Q: The target is a DNA repair protein MmcB-related protein from Alphaproteobacteria.

Target sequence: MGYAPLAEVTLPNGRRADLMALGRKGDIIIVEVKSGLEDFRIDRKWPDYAPYCDGFYFAVAPYFPEGILPDEPGLIVADAFGGAVIREAPVAPLAPARRKALTLAFARLGAMRAAGVKADTL

Starting antibody Fv, numbered sequentially along each chain: VH: QVQLVQSGAEVKKPGSSVKVSCKASGGSFRKEPIGWVRQAPGQGLEWMGVIFPGFGVSDYPQRFQGRVTITADESTATAYMELRSLRSDDTAVYYCARISSYYRNSDVFDYWGQGTLVTVSS VL: DIQMTQSPSSLSASVGDRVTITCRASDMISNWLNWYQHKPGEAPKLLIYSASNLHTGVPSRFSGSGSGTDFTLTINNLQPEDFATYYCQQLVSSDYSFGGGTKVEIK

Folding the sequences together gives this model.
């Protein structure tokens, strides 16, 4: 997909993003993976990711009933062979100064992990 | 409710430095960037820089690079702005302000400290 | 850096008047612009965010318009509490620059 990913990123508000990724144009996405119905019933906090991304997606297996997910977020259906974007996330750009700060934090986290330093928090 | 309480007024000599504190209460210190703005007598508002405590990132306009340092202490929920090599034209009221993403896709300065008068005697 | 040019620098008006304050950016800022009211001895107060949206609790006599580089703050039916200095602020460049201010004085 052309995105540089980090998995299991702890955000300043205490939420843990399953995947946070930086695109070649500097856009930032967050992907929340949903595997069961109990995941959906519990997670009404998906708007808490908005201050930390330009777009938010749920990612589900092909057998997952799409209709139980909120309509606003993007939707990715993925299996062992790949993923497809079924619904694009609405355009929700970060303020430019916030994007600059978040990009620096993302890069620092990525660099620390690449150097073998255990780091999860932006 | 969010409150920002700043340290008291200071009188300084040219060439010295000043460090103004801004204690936040009633919100999550990590979530919310703290910006600094000053107003010299008879002048408009001037941006001095920001810290994102949750990211550990500070940013400053070019005119203050090298003279200003903005830091944060999460344990006391306090941000600091230090201005070095003071000149008489640094006499101003200094404000801290919370930068909030309360409105989606927007950053606003919704809460401000009471202001700290710094006087630099010639 | 983005310079914000605000005009007029001051104006005199009477209660009940309609006043218009303009702000021009030196570069494209889309709608990344806030308006503030500032009275002596007080901290600034947010009025308008994203060029045209009213902050919670701000009276509807305030309105903002524009996008790109040219922006306007309008105060209809000017009230005694509206005599203050007004500032625009861009949120695109890291210098978050303010306009020079417009002082609205009683005639």
């Amino acid at each position: 997909m052309g995105y540089a990913p980090l998995a299991e990123v702890t955000l300043p508000n205490g939420r843990r993003a399953d995947l946070m990724a930086l695109g070649r144009k500097g856009d930032i996405i967050i992907v929340e993976v949903k595997s069961g119905l109990e995941d959906f019933r519990i997670d009404r906090k998906w708007p808490d990711y908005a201050p930390y991304c330009d777009g938010f997606y749920f990612a589900v297996a092909p057998y997952f009933p799409e209709g139980i997910l909120p309509d606003e977020p993007g939707l990715i259906v993925a299996d062992a062979f790949g993923g497809a974007v079924i619904r694009e996330a609405p355009v929700a750009p970060l303020a430019p100064a916030r994007r600059k700060a978040l990009t620096l934090a993302f890069a620092r986290l990525g660099a620390m992990r690449a150097a073998g330093v255990k780091a999860d928090t932006l | 409710q969010v409150q920002l309480v700043q340290s008291g007024a200071e009188v300084k000599k040219p060439g010295s430095s000043v460090k103004v504190s801004c204690k936040a209460s009633g919100g999550s210190f990590r979530k919310e960037p703290i910006g600094w703005v000053r107003q010299a007598p008879g002048q408009g508002l001037e941006w001095m820089g920001v810290i994102f405590p949750g990211f550990g990132v500070s940013d400053y306009p070019q005119r203050f690079q090298g003279r200003v340092t903005i830091t944060a202490d999460e344990s006391t929920a306090t941000a600091y702005m230090e201005l070095r090599s003071l000149r008489s034209d640094d006499t101003a009221v200094y404000y801290c302000a919370r930068i909030s993403s309360y409105y989606r896709n927007s950053d606003v300065f919704d809460y401000w400290g009471q202001g700290t008068l710094v006087t630099v005697s010639s | 850096d983005i310079q914000m040019t605000q005009s007029p620098s001051s104006l005199s008006a009477s209660v009940g008047d309609r006043v218009t304050i303009t702000c021009r950016a030196s570069d494209m800022i889309s709608n990344w612009l806030n308006w503030y009211q500032h009275k002596p001895g007080e901290a600034p107060k947010l009025l308008i965010y994203s060029a045209s949206n009213l902050h919670t609790g701000v009276p509807s006599r305030f309105s903002g318009s524009g996008s790109g580089t040219d922006f306007t703050l309008t105060i209809n039916n000017l009230q005694p509490e509206d005599f203050a200095t007004y500032y625009c602020q861009q949120l695109v460049s890291s210098d978050y620059s303010f306009g020079g201010g417009t002082k609205v004085e009683i005639k």

A: All structures and binding outcomes here are computed predictions, not measurements.

Q: The first candidate is heavy-chain F52V + light-chain Y96K. Phe52 rests against target Arg98 and Ala101, and Tyr96 against target Ala97. Is the prediction gain, loss or neutral for binding?

A: A large loss, with no reliable placement on the target. Both aromatic rings face one target helix, and removing them probably undermines the fit, though their effects cannot be separated.

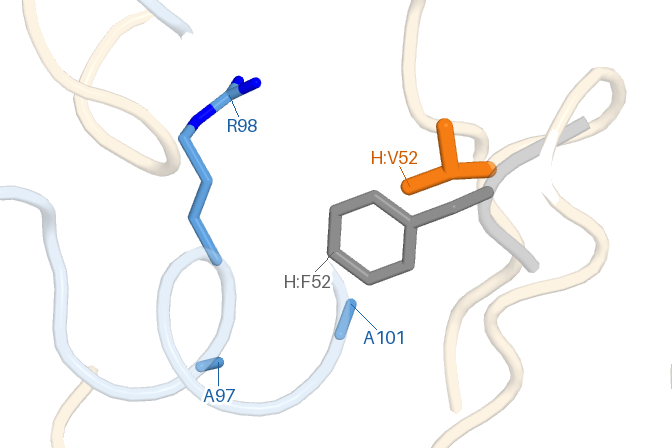
Heavy-chain F52V, overlaid on the earlier pose, near target Ala97, Arg98 and Ala101, with the old side chain gray, the new orange and the target blue. Here and below, any dashes link polar atoms that lie close in one sampled model; the text goes by what most predictions agree on, which may be fewer bonds.

Q: In CDR-H2, Gly54 grazes target Pro12 and Leu122, while Phe55 contacts target Pro12, Tyr52, Ala101, Leu102, Ala105 and Leu122. Does heavy-chain G54R + F55P reduce predicted affinity?

A: Yes, sharply, and no dependable binding position emerges. Arginine may crowd the loop, while proline constrains the backbone and cannot reach as far into that hydrophobic patch.

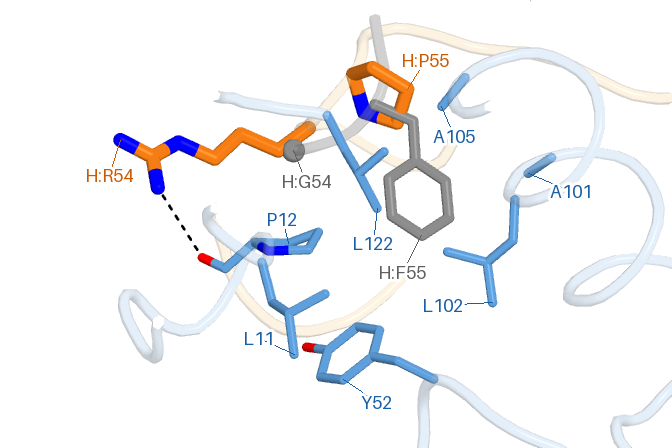
Heavy-chain G54R + F55P near target Pro12, Tyr52, Leu102 and Leu122.

Q: Would heavy-chain F52L alone, replacing the ring against target Arg98 and Ala101, be expected to disrupt binding?

A: Yes, severely: the complex cannot be modelled with confidence. Leucine is also hydrophobic, so the site seems to need phenylalanine's broad, flat shape.

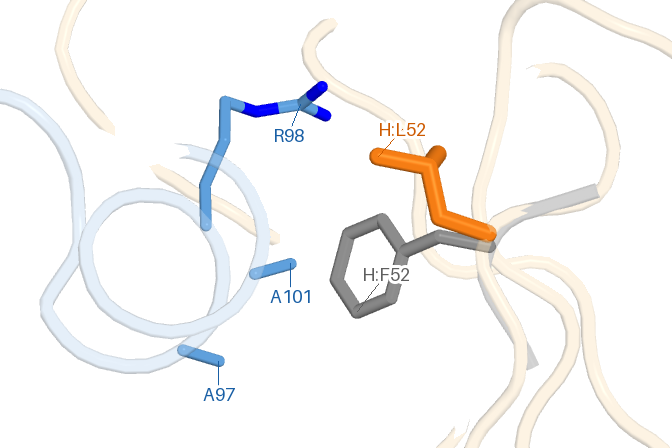
Heavy-chain F52L beside target Ala97, Arg98 and Ala101.

Q: Heavy-chain Pro33 lightly brushes target Arg98, and Phe55 occupies the patch around target Leu102. Is heavy-chain P33Q + F55W expected to keep, gain or lose binding?

A: It is likely to lose heavily, with no trustworthy pose. Tryptophan may be too bulky, or losing proline may loosen CDR-H1. The starting design remains the incumbent.

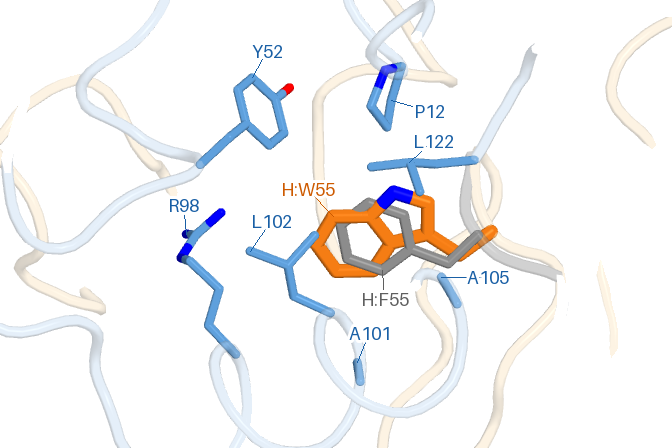
Heavy-chain F55W amid target Pro12, Tyr52, Leu102 and Leu122.

Q: Heavy-chain Val57 contacts target Ala101 and Leu104, and Ser101 in CDR-H3 only skims target Pro51 and Arg98. How would you label the predicted binding effect of heavy-chain V57I + S101Y?

A: A large gain, making this the incumbent. The longer Ile57 also reaches target Ala105. Tyr101 lies against target Ala50, Pro51 and Arg98 and hydrogen-bonds to the Ala50 backbone. Heavy-chain Tyr103 now contacts target Ala50 and hydrogen-bonds to target Glu72, although light-chain Trp32 and Val92 ease away from target Pro96. Both substitutions plausibly fill unused space.

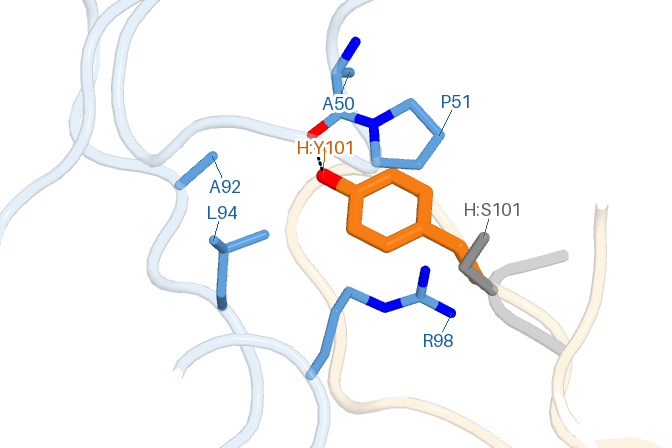
Heavy-chain S101Y near target Ala50, Pro51 and Arg98.

Q: Does heavy-chain G54L, at the glycine skirting target Pro12 and Leu122, lower the modelled affinity?

A: Yes, greatly, leaving no convincing pose. Arginine here was also part of a large loss, suggesting that the turn needs glycine's backbone freedom or lacks room for a large side chain.

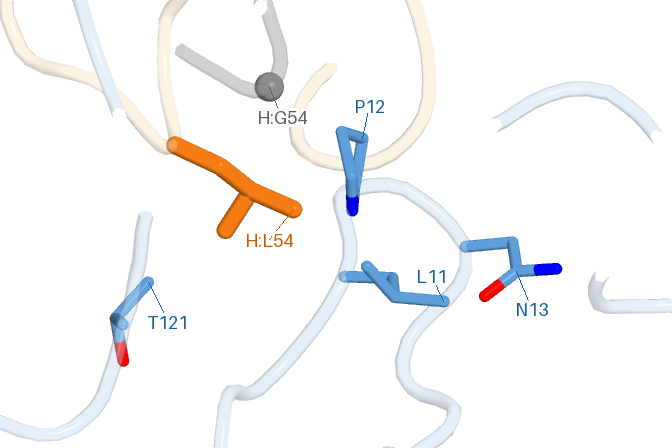
Heavy-chain G54L near target Leu11, Pro12, Asn13 and Thr121.

Q: Heavy-chain Tyr103 contacts target Ala50 and hydrogen-bonds to target Glu72. Light-chain Tyr96 covers target Pro96 and Ala97, bonding to the latter's backbone. Would heavy-chain Y103K + light-chain Y96L disrupt binding in the model?

A: Yes, binding is predicted to weaken. Neither new residue holds a lasting contact, despite lysine's charge suiting Glu72, and heavy-chain Tyr101 loses its backbone bond. Each tyrosine offers a ring and a hydroxyl, a combination both replacements lack.

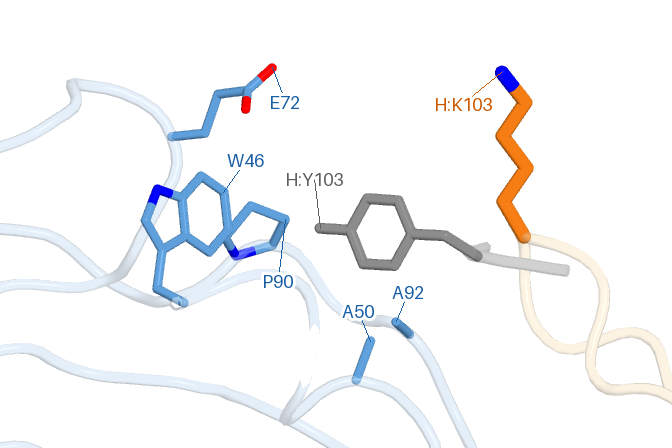
Heavy-chain Y103K near target Ala50, Glu72 and Ala92.

Q: Heavy-chain Arg30, in CDR-H1, has only glancing contact with target Pro12 and Thr121. Should heavy-chain R30G keep, gain or lose binding?

A: A large loss is predicted. The antibody shifts, and Gly30 makes no stable contact. Heavy-chain Phe52 leaves target Arg98 and heavy-chain Tyr101 leaves target Ala50, while other CDR-H3 residues take up those partners. Arg30's faint contacts do not explain this; glycine may make the loop too flexible.

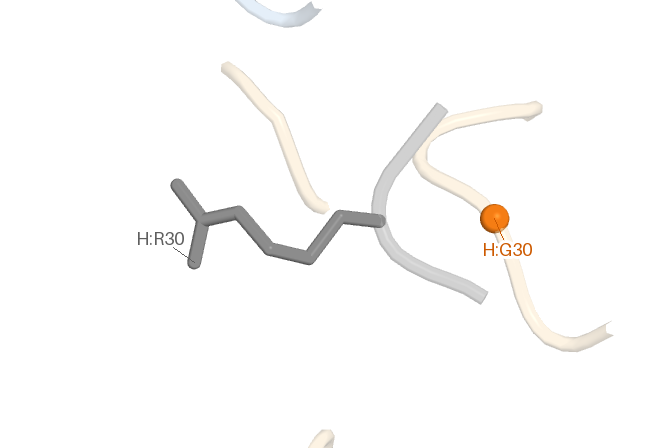
Heavy-chain R30G, with the earlier binder overlaid on the new pose and no target residue near enough to draw.

Q: Light-chain Val92, in CDR-L3, now just brushes target Pro96. Is light-chain V92R a predicted gain, loss or neutral?

A: A gain, and it becomes the incumbent. Arg92 hardly meets Pro96 either, so the benefit appears indirect. Light-chain Trp32 returns to target Pro96, heavy-chain Tyr103 reaches target Ala92, and heavy-chain Arg30 hydrogen-bonds to the backbone of target Pro12.

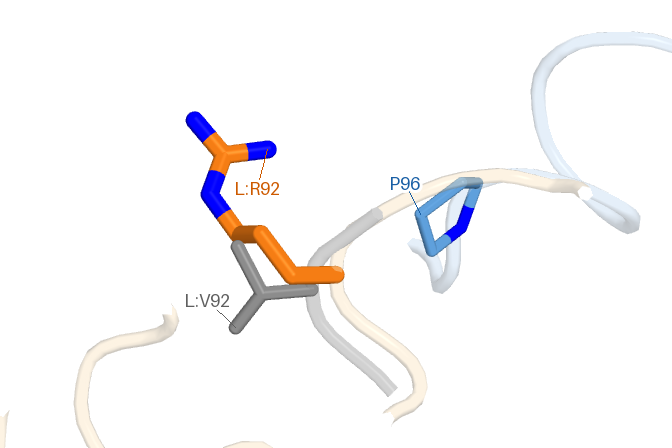
Light-chain V92R beside target Pro96.

Q: Heavy-chain Tyr101 engages target Ala50, Pro51 and Arg98, while light-chain Arg92 grazes target Pro96. Does heavy-chain Y101S + light-chain R92L reduce the expected affinity?

A: Yes, by a lot. Leu92 remains peripheral, Ser101 only skims target Pro51 and Arg98, and heavy-chain Tyr103 lets go of target Ala50 and Glu72. A new salt bridge from heavy-chain Glu32 to target Arg98 does not compensate. Tyr101 may hold CDR-H3 in place, though Leu92 could share the blame.

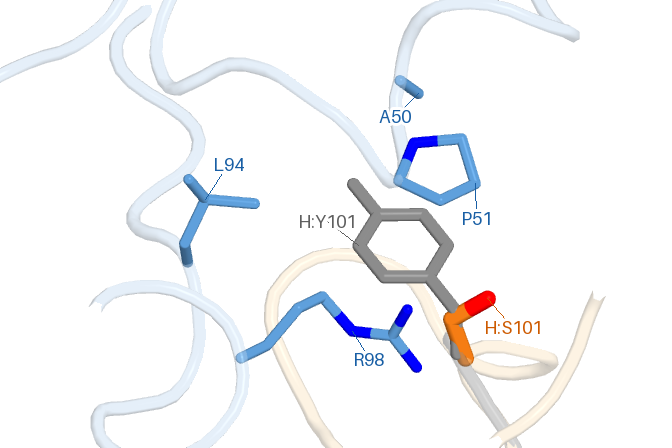
Heavy-chain Y101S near target Ala50, Pro51 and Arg98.

Q: Heavy-chain Lys31 touches target Asn13, and Phe55 sits among target Pro12, Tyr52, Ala101, Leu102, Ala105 and Leu122. Would heavy-chain K31S + F55L disrupt predicted binding?

A: No, it is predicted to enhance binding and becomes the incumbent. Ser31 contacts target Pro12 as well as Asn13. Leu55 gives up target Tyr52 and Ala105 but keeps the rest, and heavy-chain Arg104 hydrogen-bonds to the backbone of target Val91. Smaller side chains may let the loops settle closer, but neither substitution can be credited alone.

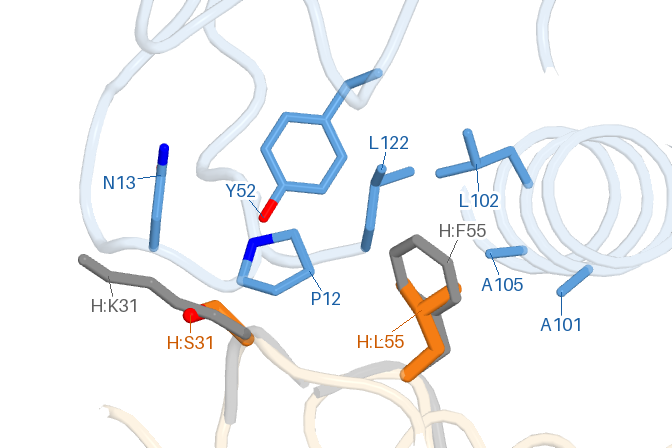
Heavy-chain K31S + F55L near target Pro12, Asn13, Leu102 and Leu122.

Q: Heavy-chain Y101D replaces the tyrosine that bonds to target Ala50 and leans on target Pro51 and Arg98. Is it expected to keep, gain or lose binding?

A: It is likely to lose binding. Asp101 still contacts Pro51 and Arg98 but forms no salt bridge and misses Ala50. Heavy-chain Tyr103 again releases target Ala50 and Glu72. A complementary charge apparently cannot replace the ring and its hydrogen bond.

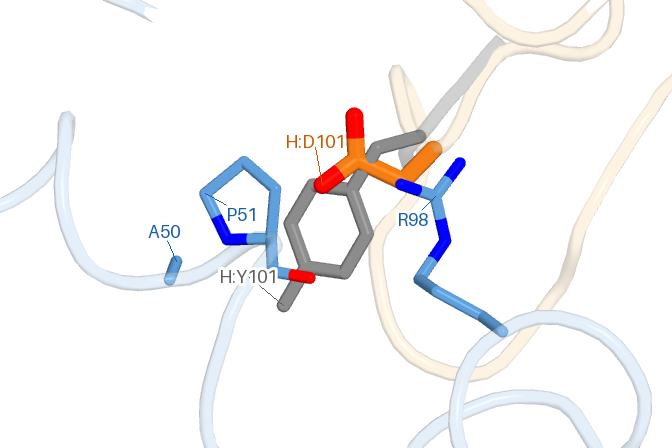
Heavy-chain Y101D near target Ala50, Pro51 and Arg98.

Q: Heavy-chain Phe52 spans target Ala97, Arg98 and Ala101, and Leu55 meets target Pro12, Ala101, Leu102 and Leu122. Which label fits the modelled binding of heavy-chain F52I + L55I?

A: A large loss. Ile52 retains only target Ala101, and Ile55 only target Pro12. Isoleucine branches next to the backbone, which may limit its reach into the patch, although losing the Phe52 ring could be enough by itself.

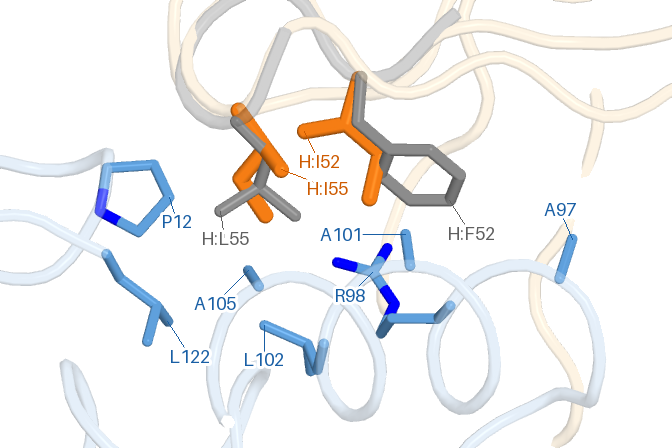
Heavy-chain F52I + L55I near target Pro12, Arg98, Ala101 and Leu102.

Q: Heavy-chain Ile57 lies along target Ala101, Leu104 and Ala105. Does heavy-chain I57K reduce computed affinity?

A: Yes, substantially. Lys57 keeps Ala101 and Leu104 but loses Ala105, and heavy-chain Arg104 detaches from target Val91 and Ala92. A positive charge probably suits this nonpolar helix face poorly, especially with target Arg108 nearby.

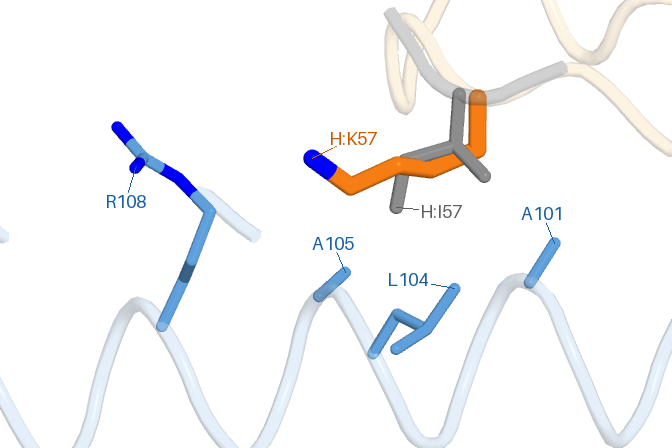
Heavy-chain I57K beside target Ala101, Leu104, Ala105 and Arg108.

Q: Heavy-chain Arg30 bonds to the backbone of target Pro12, and heavy-chain Tyr101 to that of target Ala50. Would heavy-chain R30E + Y101W be expected to disrupt binding?

A: Yes, badly. Both hydrogen bonds disappear, and Glu30 merely brushes Pro12. Trp101 keeps target Pro51 and Arg98, but heavy-chain Tyr103 loses target Ala50 and Glu72. Charged glutamate cannot donate to a backbone carbonyl, and tryptophan may be the wrong shape to do so here.

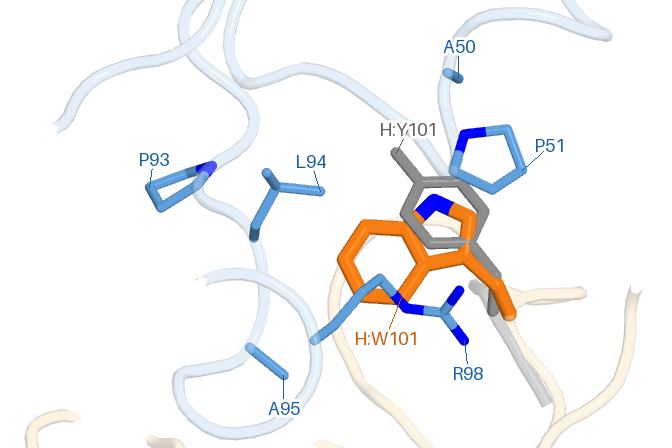
Heavy-chain Y101W near target Ala50, Pro51 and Arg98.

Q: With Tyr101 against target Ala50, Pro51 and Arg98, and Arg92 skimming target Pro96, should heavy-chain Y101H + light-chain R92G keep, gain or lose binding?

A: It is likely to keep it at about the same level, so the incumbent stays. His101 preserves tyrosine's contacts, including the Ala50 backbone bond, and Gly92 remains marginal. Heavy-chain Arg104 loses its bond to target Val91. Histidine seems to serve as another modest ring carrying a hydrogen-bond donor.

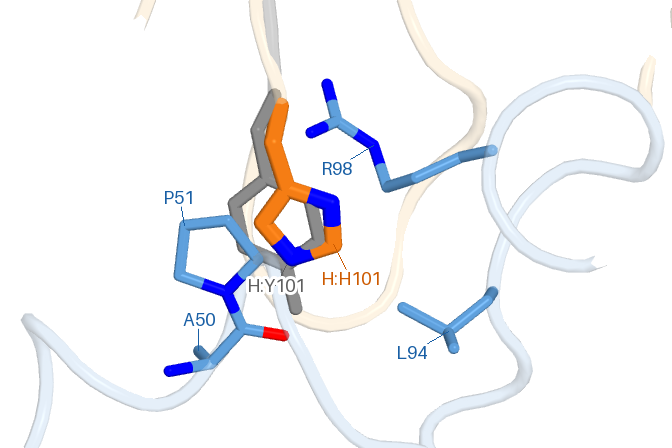
Heavy-chain Y101H near target Ala50, Pro51 and Arg98.

Q: Heavy-chain Arg30 bonds to target Pro12, while Asp107 in CDR-H3 contacts target Ala95 and forms a salt bridge with target Arg98. Is heavy-chain R30L + D107Q a predicted gain, loss or neutral?

A: A large loss. Leu30 only grazes Pro12, and uncharged Gln107 keeps Ala95 without the salt bridge. Heavy-chain Tyr101 leaves target Ala50 and Pro51 and hydrogen-bonds to target Arg98. The salt bridge may organize CDR-H3, but every replacement of Arg30 accompanies a large loss, so Asp107's share is uncertain.

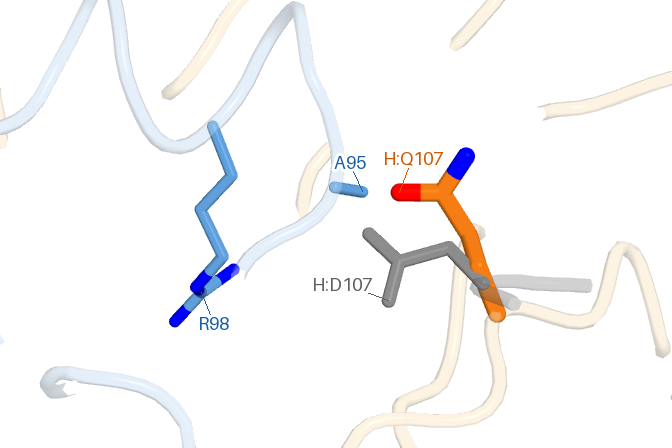
Heavy-chain D107Q near target Ala95 and Arg98.

Q: Which design comes out best overall?

A: The one carrying heavy-chain K31S + F55L + V57I + S101Y and light-chain V92R. Its interface is confidently modelled, and its predicted binding is far better than the starting design's.

Final sequence: VH: QVQLVQSGAEVKKPGSSVKVSCKASGGSFRSEPIGWVRQAPGQGLEWMGVIFPGLGISDYPQRFQGRVTITADESTATAYMELRSLRSDDTAVYYCARISYYYRNSDVFDYWGQGTLVTVSS VL: DIQMTQSPSSLSASVGDRVTITCRASDMISNWLNWYQHKPGEAPKLLIYSASNLHTGVPSRFSGSGSGTDFTLTINNLQPEDFATYYCQQLRSSDYSFGGGTKVEIK

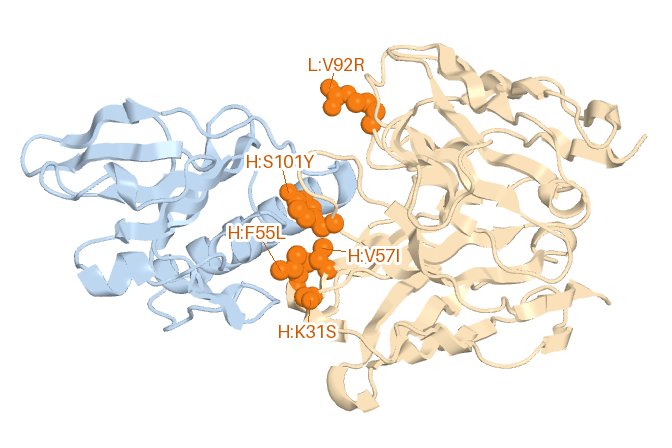
The whole final complex, with the target pale blue, the binder pale orange and side chains that differ from the start as orange spheres.

Q: What does this target want from a binder?

A: The predictions favor close-fitting nonpolar side chains along the target helix from Pro96 to Ala105: phenylalanine at heavy-chain 52, leucine at 55 and isoleucine at 57, with glycine kept at 54. Light-chain Trp32 and Tyr96 cover the helix's start.

Around target Ala50, they favor tyrosine at heavy-chain 101, or perhaps histidine, whose backbone bond seems to help heavy-chain Tyr103 reach target Glu72. They also favor keeping heavy-chain Arg30 and a small Ser31 by target Pro12. Heavy-chain Asp59 and Asp107 pair with target Lys100 and Arg98, though neither is tested alone. Arginine at light-chain 92 appears to help indirectly and may be replaceable.

The changes to avoid, by these predictions, are all in the heavy chain: aliphatic residues at 52, bulk at 54, a positive charge at 57, loss of Arg30, and residues at 101 that miss the target's Ala50 backbone. Stripping the heavy-chain Tyr103 and light-chain Tyr96 rings together is also disfavored.